A minibinder against an Enterobacterales DUF2726 domain-containing protein

Target sequence: MAVNHIKRDNPVSSPANRGNSVHDLFIDEDDEPGMVNDPYSGYVARKYLINRQQTELYDRLENLLSGDFRISPRIRMTDVIRPEKEIMEYESERSRIMNSRFQNARFDFVVTDLENGEIRGVVMSENSLTFLNDSAFVIEILNRLNIPLYRYDESYTYSDDQLSNLLYETFDGASHDDK

Starting binder: MTPYLKMLYTRYNFRQRRLPRLRAQLAAAEASGEPDGPAEAESLRGRIARIEAAIREVERNIREAQ

A model of the two together, with the target as the first chain:
Amino acid sequence: MAVNHIKRDNPVSSPANRGNSVHDLFIDEDDEPGMVNDPYSGYVARKYLINRQQTELYDRLENLLSGDFRISPRIRMTDVIRPEKEIMEYESERSRIMNSRFQNARFDFVVTDLENGEIRGVVMSENSLTFLNDSAFVIEILNRLNIPLYRYDESYTYSDDQLSNLLYETFDGASHDDK
Amino acid sequence: MTPYLKMLYTRYNFRQRRLPRLRAQLAAAEASGEPDGPAEAESLRGRIARIEAAIREVERNIREAQ
């Protein structure tokens, strides 16, 4: 289960579906070693952005939050959290080290305000947090930056009404405004 | 109160709480002498209208659930 989430390989590189040429059928051995250094070679298209369990959660979040919020899956943490502007401008090595702390990790979902595009918070499943390399750091930095985190427990059966209320409580800006 | 009715009031209250800020921004944009004031005001009126429509929808659902 978690292995499928980590892999993200799309084994659908069938030549017949992509109009792929018959080029592979005419591959000859020749005397020019290393002659194929095509910068476009070796890539395949991924078939799925997120796995089935994440798709089901995405659809549920959309259904429960539609009208007020937009849900974006698989967003890099550094798309949400960045070094201070002065560090980015004057301390580029420190800025790179600070960004490397996140190790190209992604939030399962980012929740934005449908009316103005503001980031309202993030959703992480408990399984995703378990496999995150340094979840304690991520949880702490979100708290210090006042970025709400909803931790979705896959082992619990939520009713739609209960989950909706929990999500709205998490992403309602009233608690932040009181600070 | 039922969980469904609580959900409806939660959405109602969230949507209602957005309006005072937007209305204050609209008043500021209408009073502004800035070149972009009229465009900002038109955008804010559209956003307010969408929220007001969403409030009316949830009000209907609350009435029907009672």
């Amino acid at each position: 289960m978690a292995v499928n989430h980590i892999k993200r390989d799309n084994p659908v590189s069938s030549p017949a579906n992509r109009g792929n040429s018959v080029h592979d059928l005419f591959i000859d051995e020749d005397d020019e070693p290393g002659m194929v250094n095509d910068p476009y070679s070796g890539y395949v298209a991924r078939k799925y952005l997120i796995n089935r369990q994440q798709t089901e959660l995405y659809d549920r979040l959309e259904n429960l939050l539609s009208g007020d919020f937009r849900i974006s899956p698989r967003i890099r943490m550094t798309d949400v959290i960045r070094p201070e502007k002065e560090i980015m401008e004057y301390e580029s090595e420190r800025s790179r080290i600070m960004n490397s702390r996140f190790q190209n990790a992604r939030f399962d979902f980012v929740v934005t305000d449908l009316e103005n595009g503001e980031i309202r918070g993030v959703v992480m499943s408990e399984n995703s947090l378990t496999f995150l390399n340094d979840s304690a750091f991520v949880i702490e930095i979100l708290n210090r930056l006042n970025i709400p985190l909803y931790r979705y427990d896959e082992s619990y059966t939520y009713s739609d009404d209960q989950l909706s209320n929990l999500l709205y409580e998490t992403f309602d800006g009233a608690s932040h405004d009181d600070k | 109160m039922t969980p469904y009715l609580k959900m409806l009031y939660t959405r109602y209250n969230f949507r209602q709480r957005r309006l005072p800020r937007l209305r204050a921004q609209l008043a500021a944009a209408e009073a502004s002498g800035e070149p972009d004031g009229p465009a900002e005001a038109e955008s804010l009126r559209g956003r307010i209208a969408r929220i007001e429509a969403a409030i009316r929808e949830v009000e209907r659902n609350i009435r029907e659930a009672q």

The site was largely acidic, spanning a target helix bearing D161, S164, N165, Y168 and D172, the stretch from L64 to F69, and a patch formed by D113, E115 and R120. The binder lay against it mainly through helix 1, while helix 2 reached target E115. All structures and binding outcomes here were computed, with no affinity measurements behind them. Each mutant was made from, and compared with, the current lead, initially the starting binder.

Mutant 1. R21->Y replaced a helix 1 arginine that only grazed target D177. Predicted binding was essentially unchanged, and the edit was not kept. The tyrosine found no lasting partner, suggesting that the position contributed little in this design.

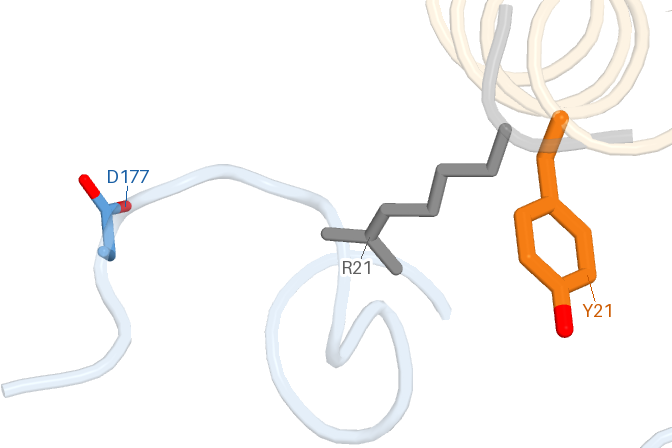
R21->Y near target D177, with the old side chain gray, the new one orange and the target blue. Dashes in these pictures mark polar contacts in a single prediction; the description keeps to bonds found in a majority of the models.

Mutant 2. K6->M removed the charge from a helix 1 residue resting against target N165. The prediction put it level with the current lead, so lysine stayed. Methionine made no stable contact, so the packing against N165 was probably dispensable.

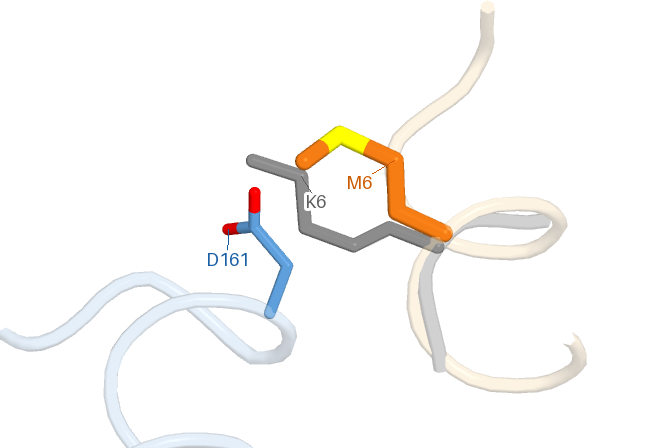
K6->M near target D161, with the old binder laid onto the new pose.

Mutant 3. R15->E reversed the charge of a helix 1 residue that lay against target D68 and formed a salt bridge with it. The mutant was predicted to bind far more weakly. It could not be placed reliably on the target, but repulsion between two carboxylates was a likely cause.

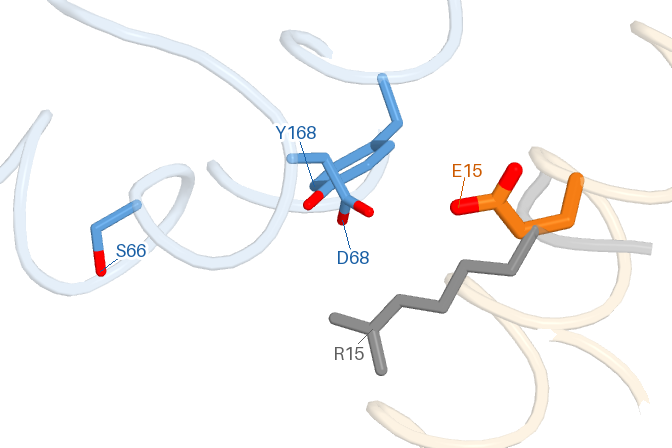
R15->E with target S66, D68 and Y168.

Mutant 4. F14->S changed the helix 1 ring seated among target D68, F69, Y168 and D172. It came out behind in the prediction. Its binding position was uncertain; a small polar side chain presumably could not cover the surface that the ring had covered.

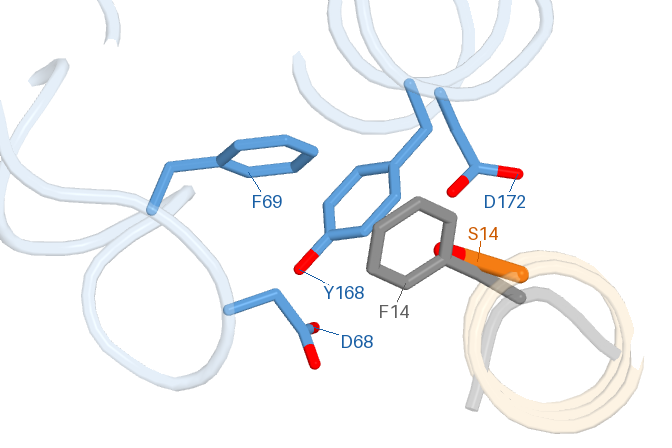
F14->S with target D68, F69, Y168 and D172.

Mutant 5. I51->Y altered a helix 2 residue that leaned on target E115. Weaker binding was predicted. No dependable model of the complex emerged, so crowding by the larger ring was only a possible explanation.

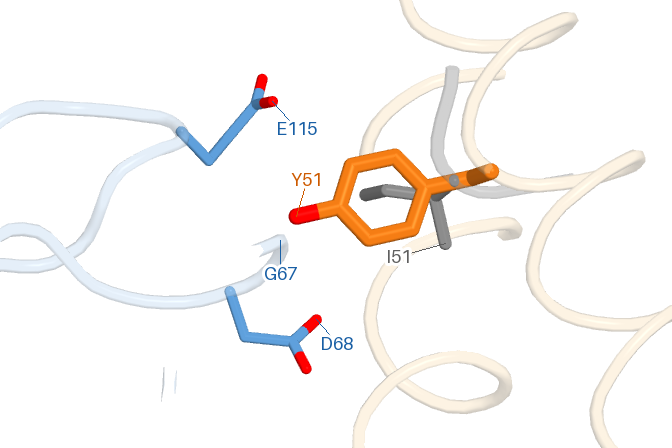
I51->Y with target G67, D68 and E115.

Mutant 6. F14->R put a positive charge in place of the ring touching target D68, F69, Y168 and D172. This mutant fell far behind in the prediction. Its contacts could not be assigned, but the result suggested that nearby acids did not make a flexible cation a substitute for aromatic packing.

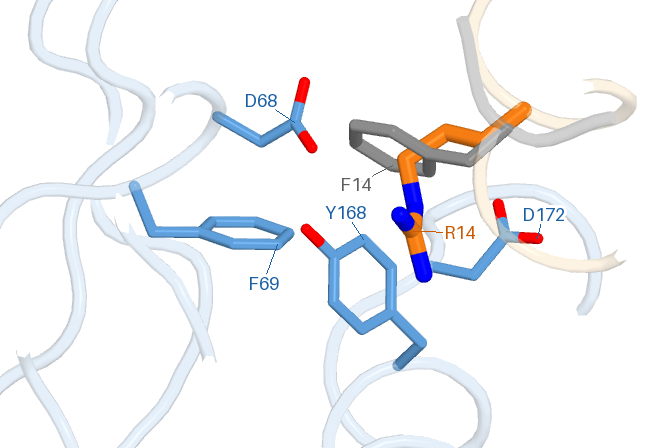
F14->R laid onto the earlier design's pose, with target D68, F69, Y168 and D172.

Mutant 7. M7->W enlarged a helix 1 residue lying against target D161 and S164. Predicted binding stayed about the same, and methionine was retained. Tryptophan hydrogen-bonded to the backbone of target L64, while binder R11 moved its bond from that backbone to that of S66. Binder R18 gained a salt bridge to target E115, but binder Y4 and K6 lost packing. The gains and losses may have cancelled.

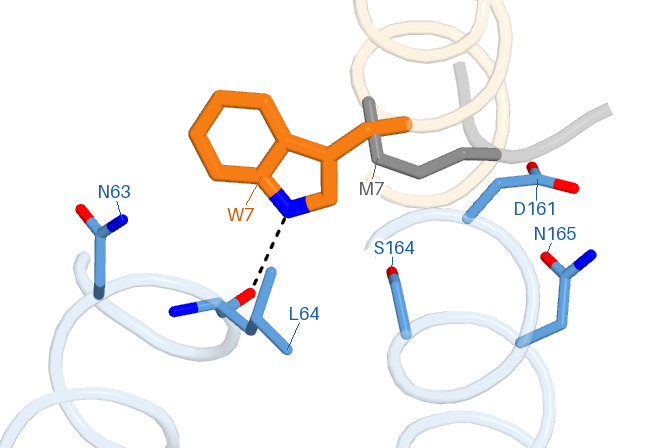
M7->W with target L64, D161 and S164.

Mutant 8. R17->L replaced the helix 1 arginine salt-bridged to target D172. The mutant was predicted to bind more weakly. Its placement was unresolved, though leucine's inability to pair with a carboxylate offered a plausible reason.

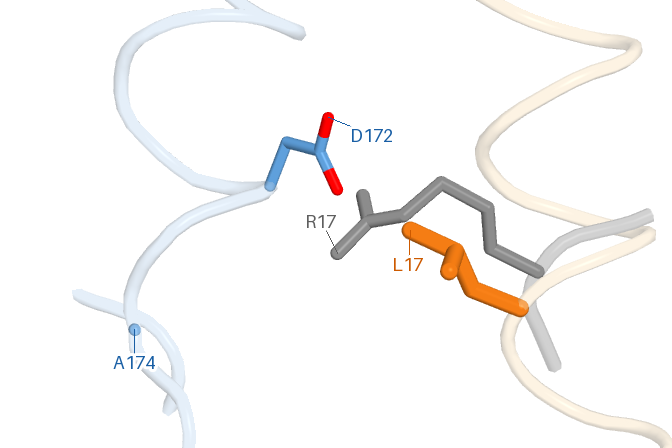
R17->L with target D172 and A174.

Mutant 9. M7->W + F14->K changed both the methionine against target D161 and S164 and the ring among target D68, F69, Y168 and D172. The pair came out behind in the prediction, and no trustworthy pose was found. Since M7->W alone had been neutral, losing the ring was the likelier cause.

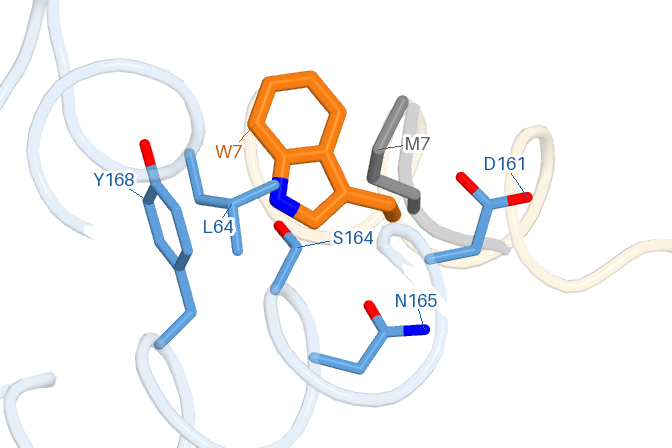
M7->W in the double mutant, laid onto the earlier design's pose, with target L64, D161, S164 and Y168.

Mutant 10. R11->K shortened a helix 1 residue that lay on target Y168 and hydrogen-bonded to S164 and the L64 backbone. It was predicted to bind far more tightly and became the current lead. Lysine still lay on Y168 and now hydrogen-bonded to it, as well as to the backbones of L64 and S66. Its compact ammonium group probably fitted this cluster of oxygens better than arginine's broad, flat tip. Nearby, binder K6 left target N165 for a salt bridge with D161, binder M7 traded target S164 for L64, and binder Y4 lost its packing against D161.

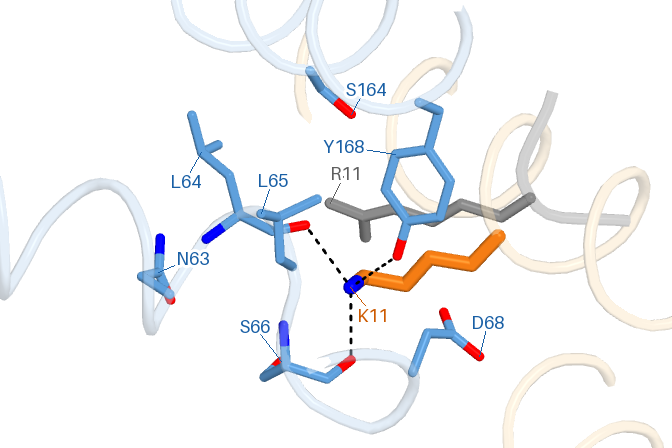
R11->K with target L64, S66, S164 and Y168.

Mutant 11. F14->Y added a hydroxyl to the ring among target D68, F69, Y168 and D172. The prediction was about even, and the current lead stood. Tyrosine preserved the packing and hydrogen-bonded to target R120. Binder R21 and R50 gained salt bridges to target D172 and E115 respectively, while binder R18 and I51 lost hold of E115, perhaps offsetting any benefit.

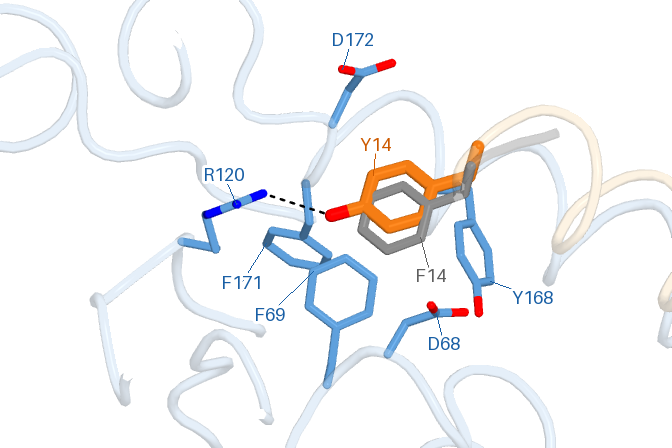
F14->Y with target D68, F69, R120, Y168 and D172.

Mutant 12. M7->I + F14->Y combined the same ring edit with a change to the methionine that now touched target L64, D160 and D161. The pair came out ahead in the prediction, and both edits were carried forward. Binder I7 kept contact with D160 and D161, and Y14 again bonded to target R120. Binder R21 formed salt bridges with target D172 and D177 and a hydrogen bond to the D172 backbone, while binder R18 and I51 again left target E115. As F14->Y alone had been neutral, isoleucine appeared to make the difference, at least alongside tyrosine. Its own contacts did not explain why.

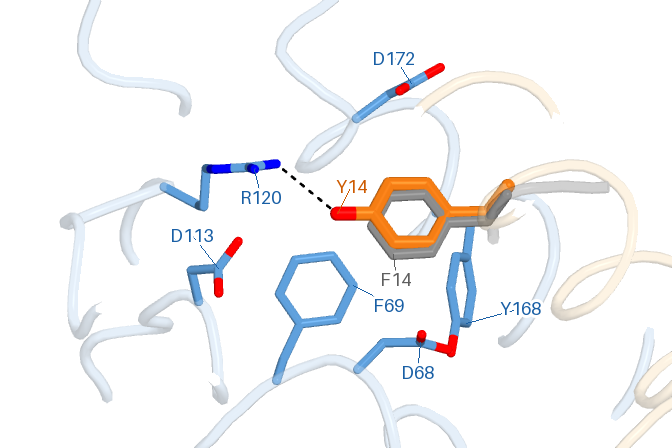
F14->Y in the double mutant, with target D68, F69, D113, R120, Y168 and D172.

Mutant 13. R15->S put a short, neutral side chain in place of the arginine paired with target D68. Much weaker binding was predicted. Serine scarcely reached D68, and binder R21 lost its bond to the backbone of target D172. Together with R15->E, this suggested that the position needed arginine's reach and positive charge, beyond merely avoiding repulsion.

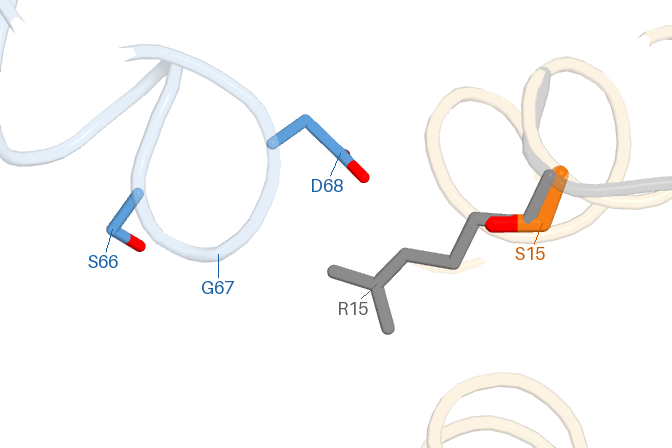
R15->S with target S66, G67 and D68.

Mutant 14. R47->L replaced a helix 2 arginine that rested on target E115 and formed a salt bridge with it. The prediction placed the mutant ahead, making it the current lead. Leucine kept the packing without the bridge, and no new contact accounted for the gain. Possibly the bridge was redundant, since binder R50 paired with E115 in this design, and leucine suited both the helix and the glutamate's nonpolar stem.

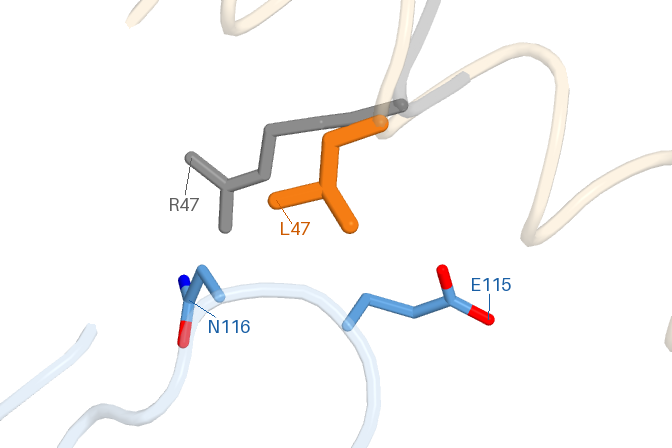
R47->L with target E115 and N116.

Mutant 15. K11->Q + R17->V changed the lysine bonded to target L64, S66 and Y168 and the arginine paired with target D172. This mutant was predicted to bind far more weakly. Glutamine only brushed target L64, D68 and Y168, and valine held no contact. Binder T10 also lost its hydrogen bond to target N165, and binder R21 its bridge to D172. Both edits probably hurt, but their shares could not be separated.

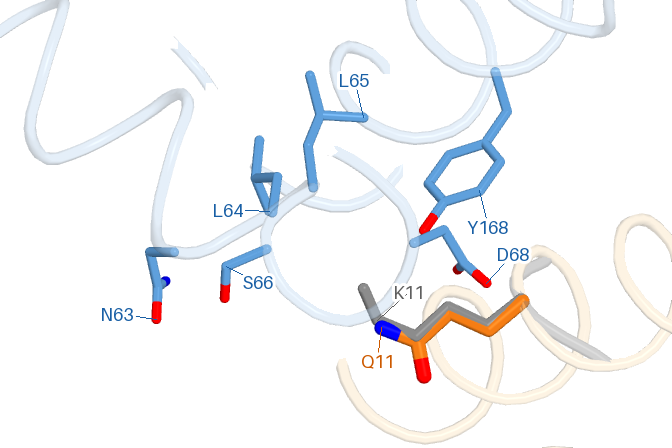
K11->Q in the double mutant, with target L64, S66, D68 and Y168.

The best design was mutant 14, which carried M7->I + R11->K + F14->Y + R47->L. It was predicted to bind far more tightly than the starting binder, with a confidently modelled interface.

Final binder: MTPYLKILYTKYNYRQRRLPRLRAQLAAAEASGEPDGPAEAESLRGLIARIEAAIREVERNIREAQ

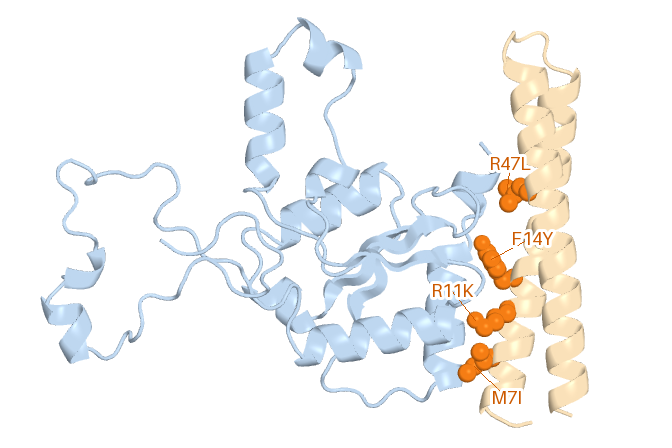
The final complex, with the target pale blue, the binder pale orange and the side chains that differ from the start as orange spheres.

Overall, the predictions favored a positively charged helix 1 with an aromatic residue at its center. On the binder, that meant lysine at 11 for target Y168 and the L64 and S66 backbones, phenylalanine or tyrosine at 14 against target F69 and Y168, and arginines at 15 and 17 for target D68 and D172. They also favored isoleucine at 7, tested only with Y14, and leucine at 47 against target E115. Binder positions 6 and 21 tolerated an edit in the starting design, though both later formed salt bridges. The predictions argued against serine or a cation at 14, an acidic or short side chain at 15, an aliphatic residue at 17, and tyrosine at 51.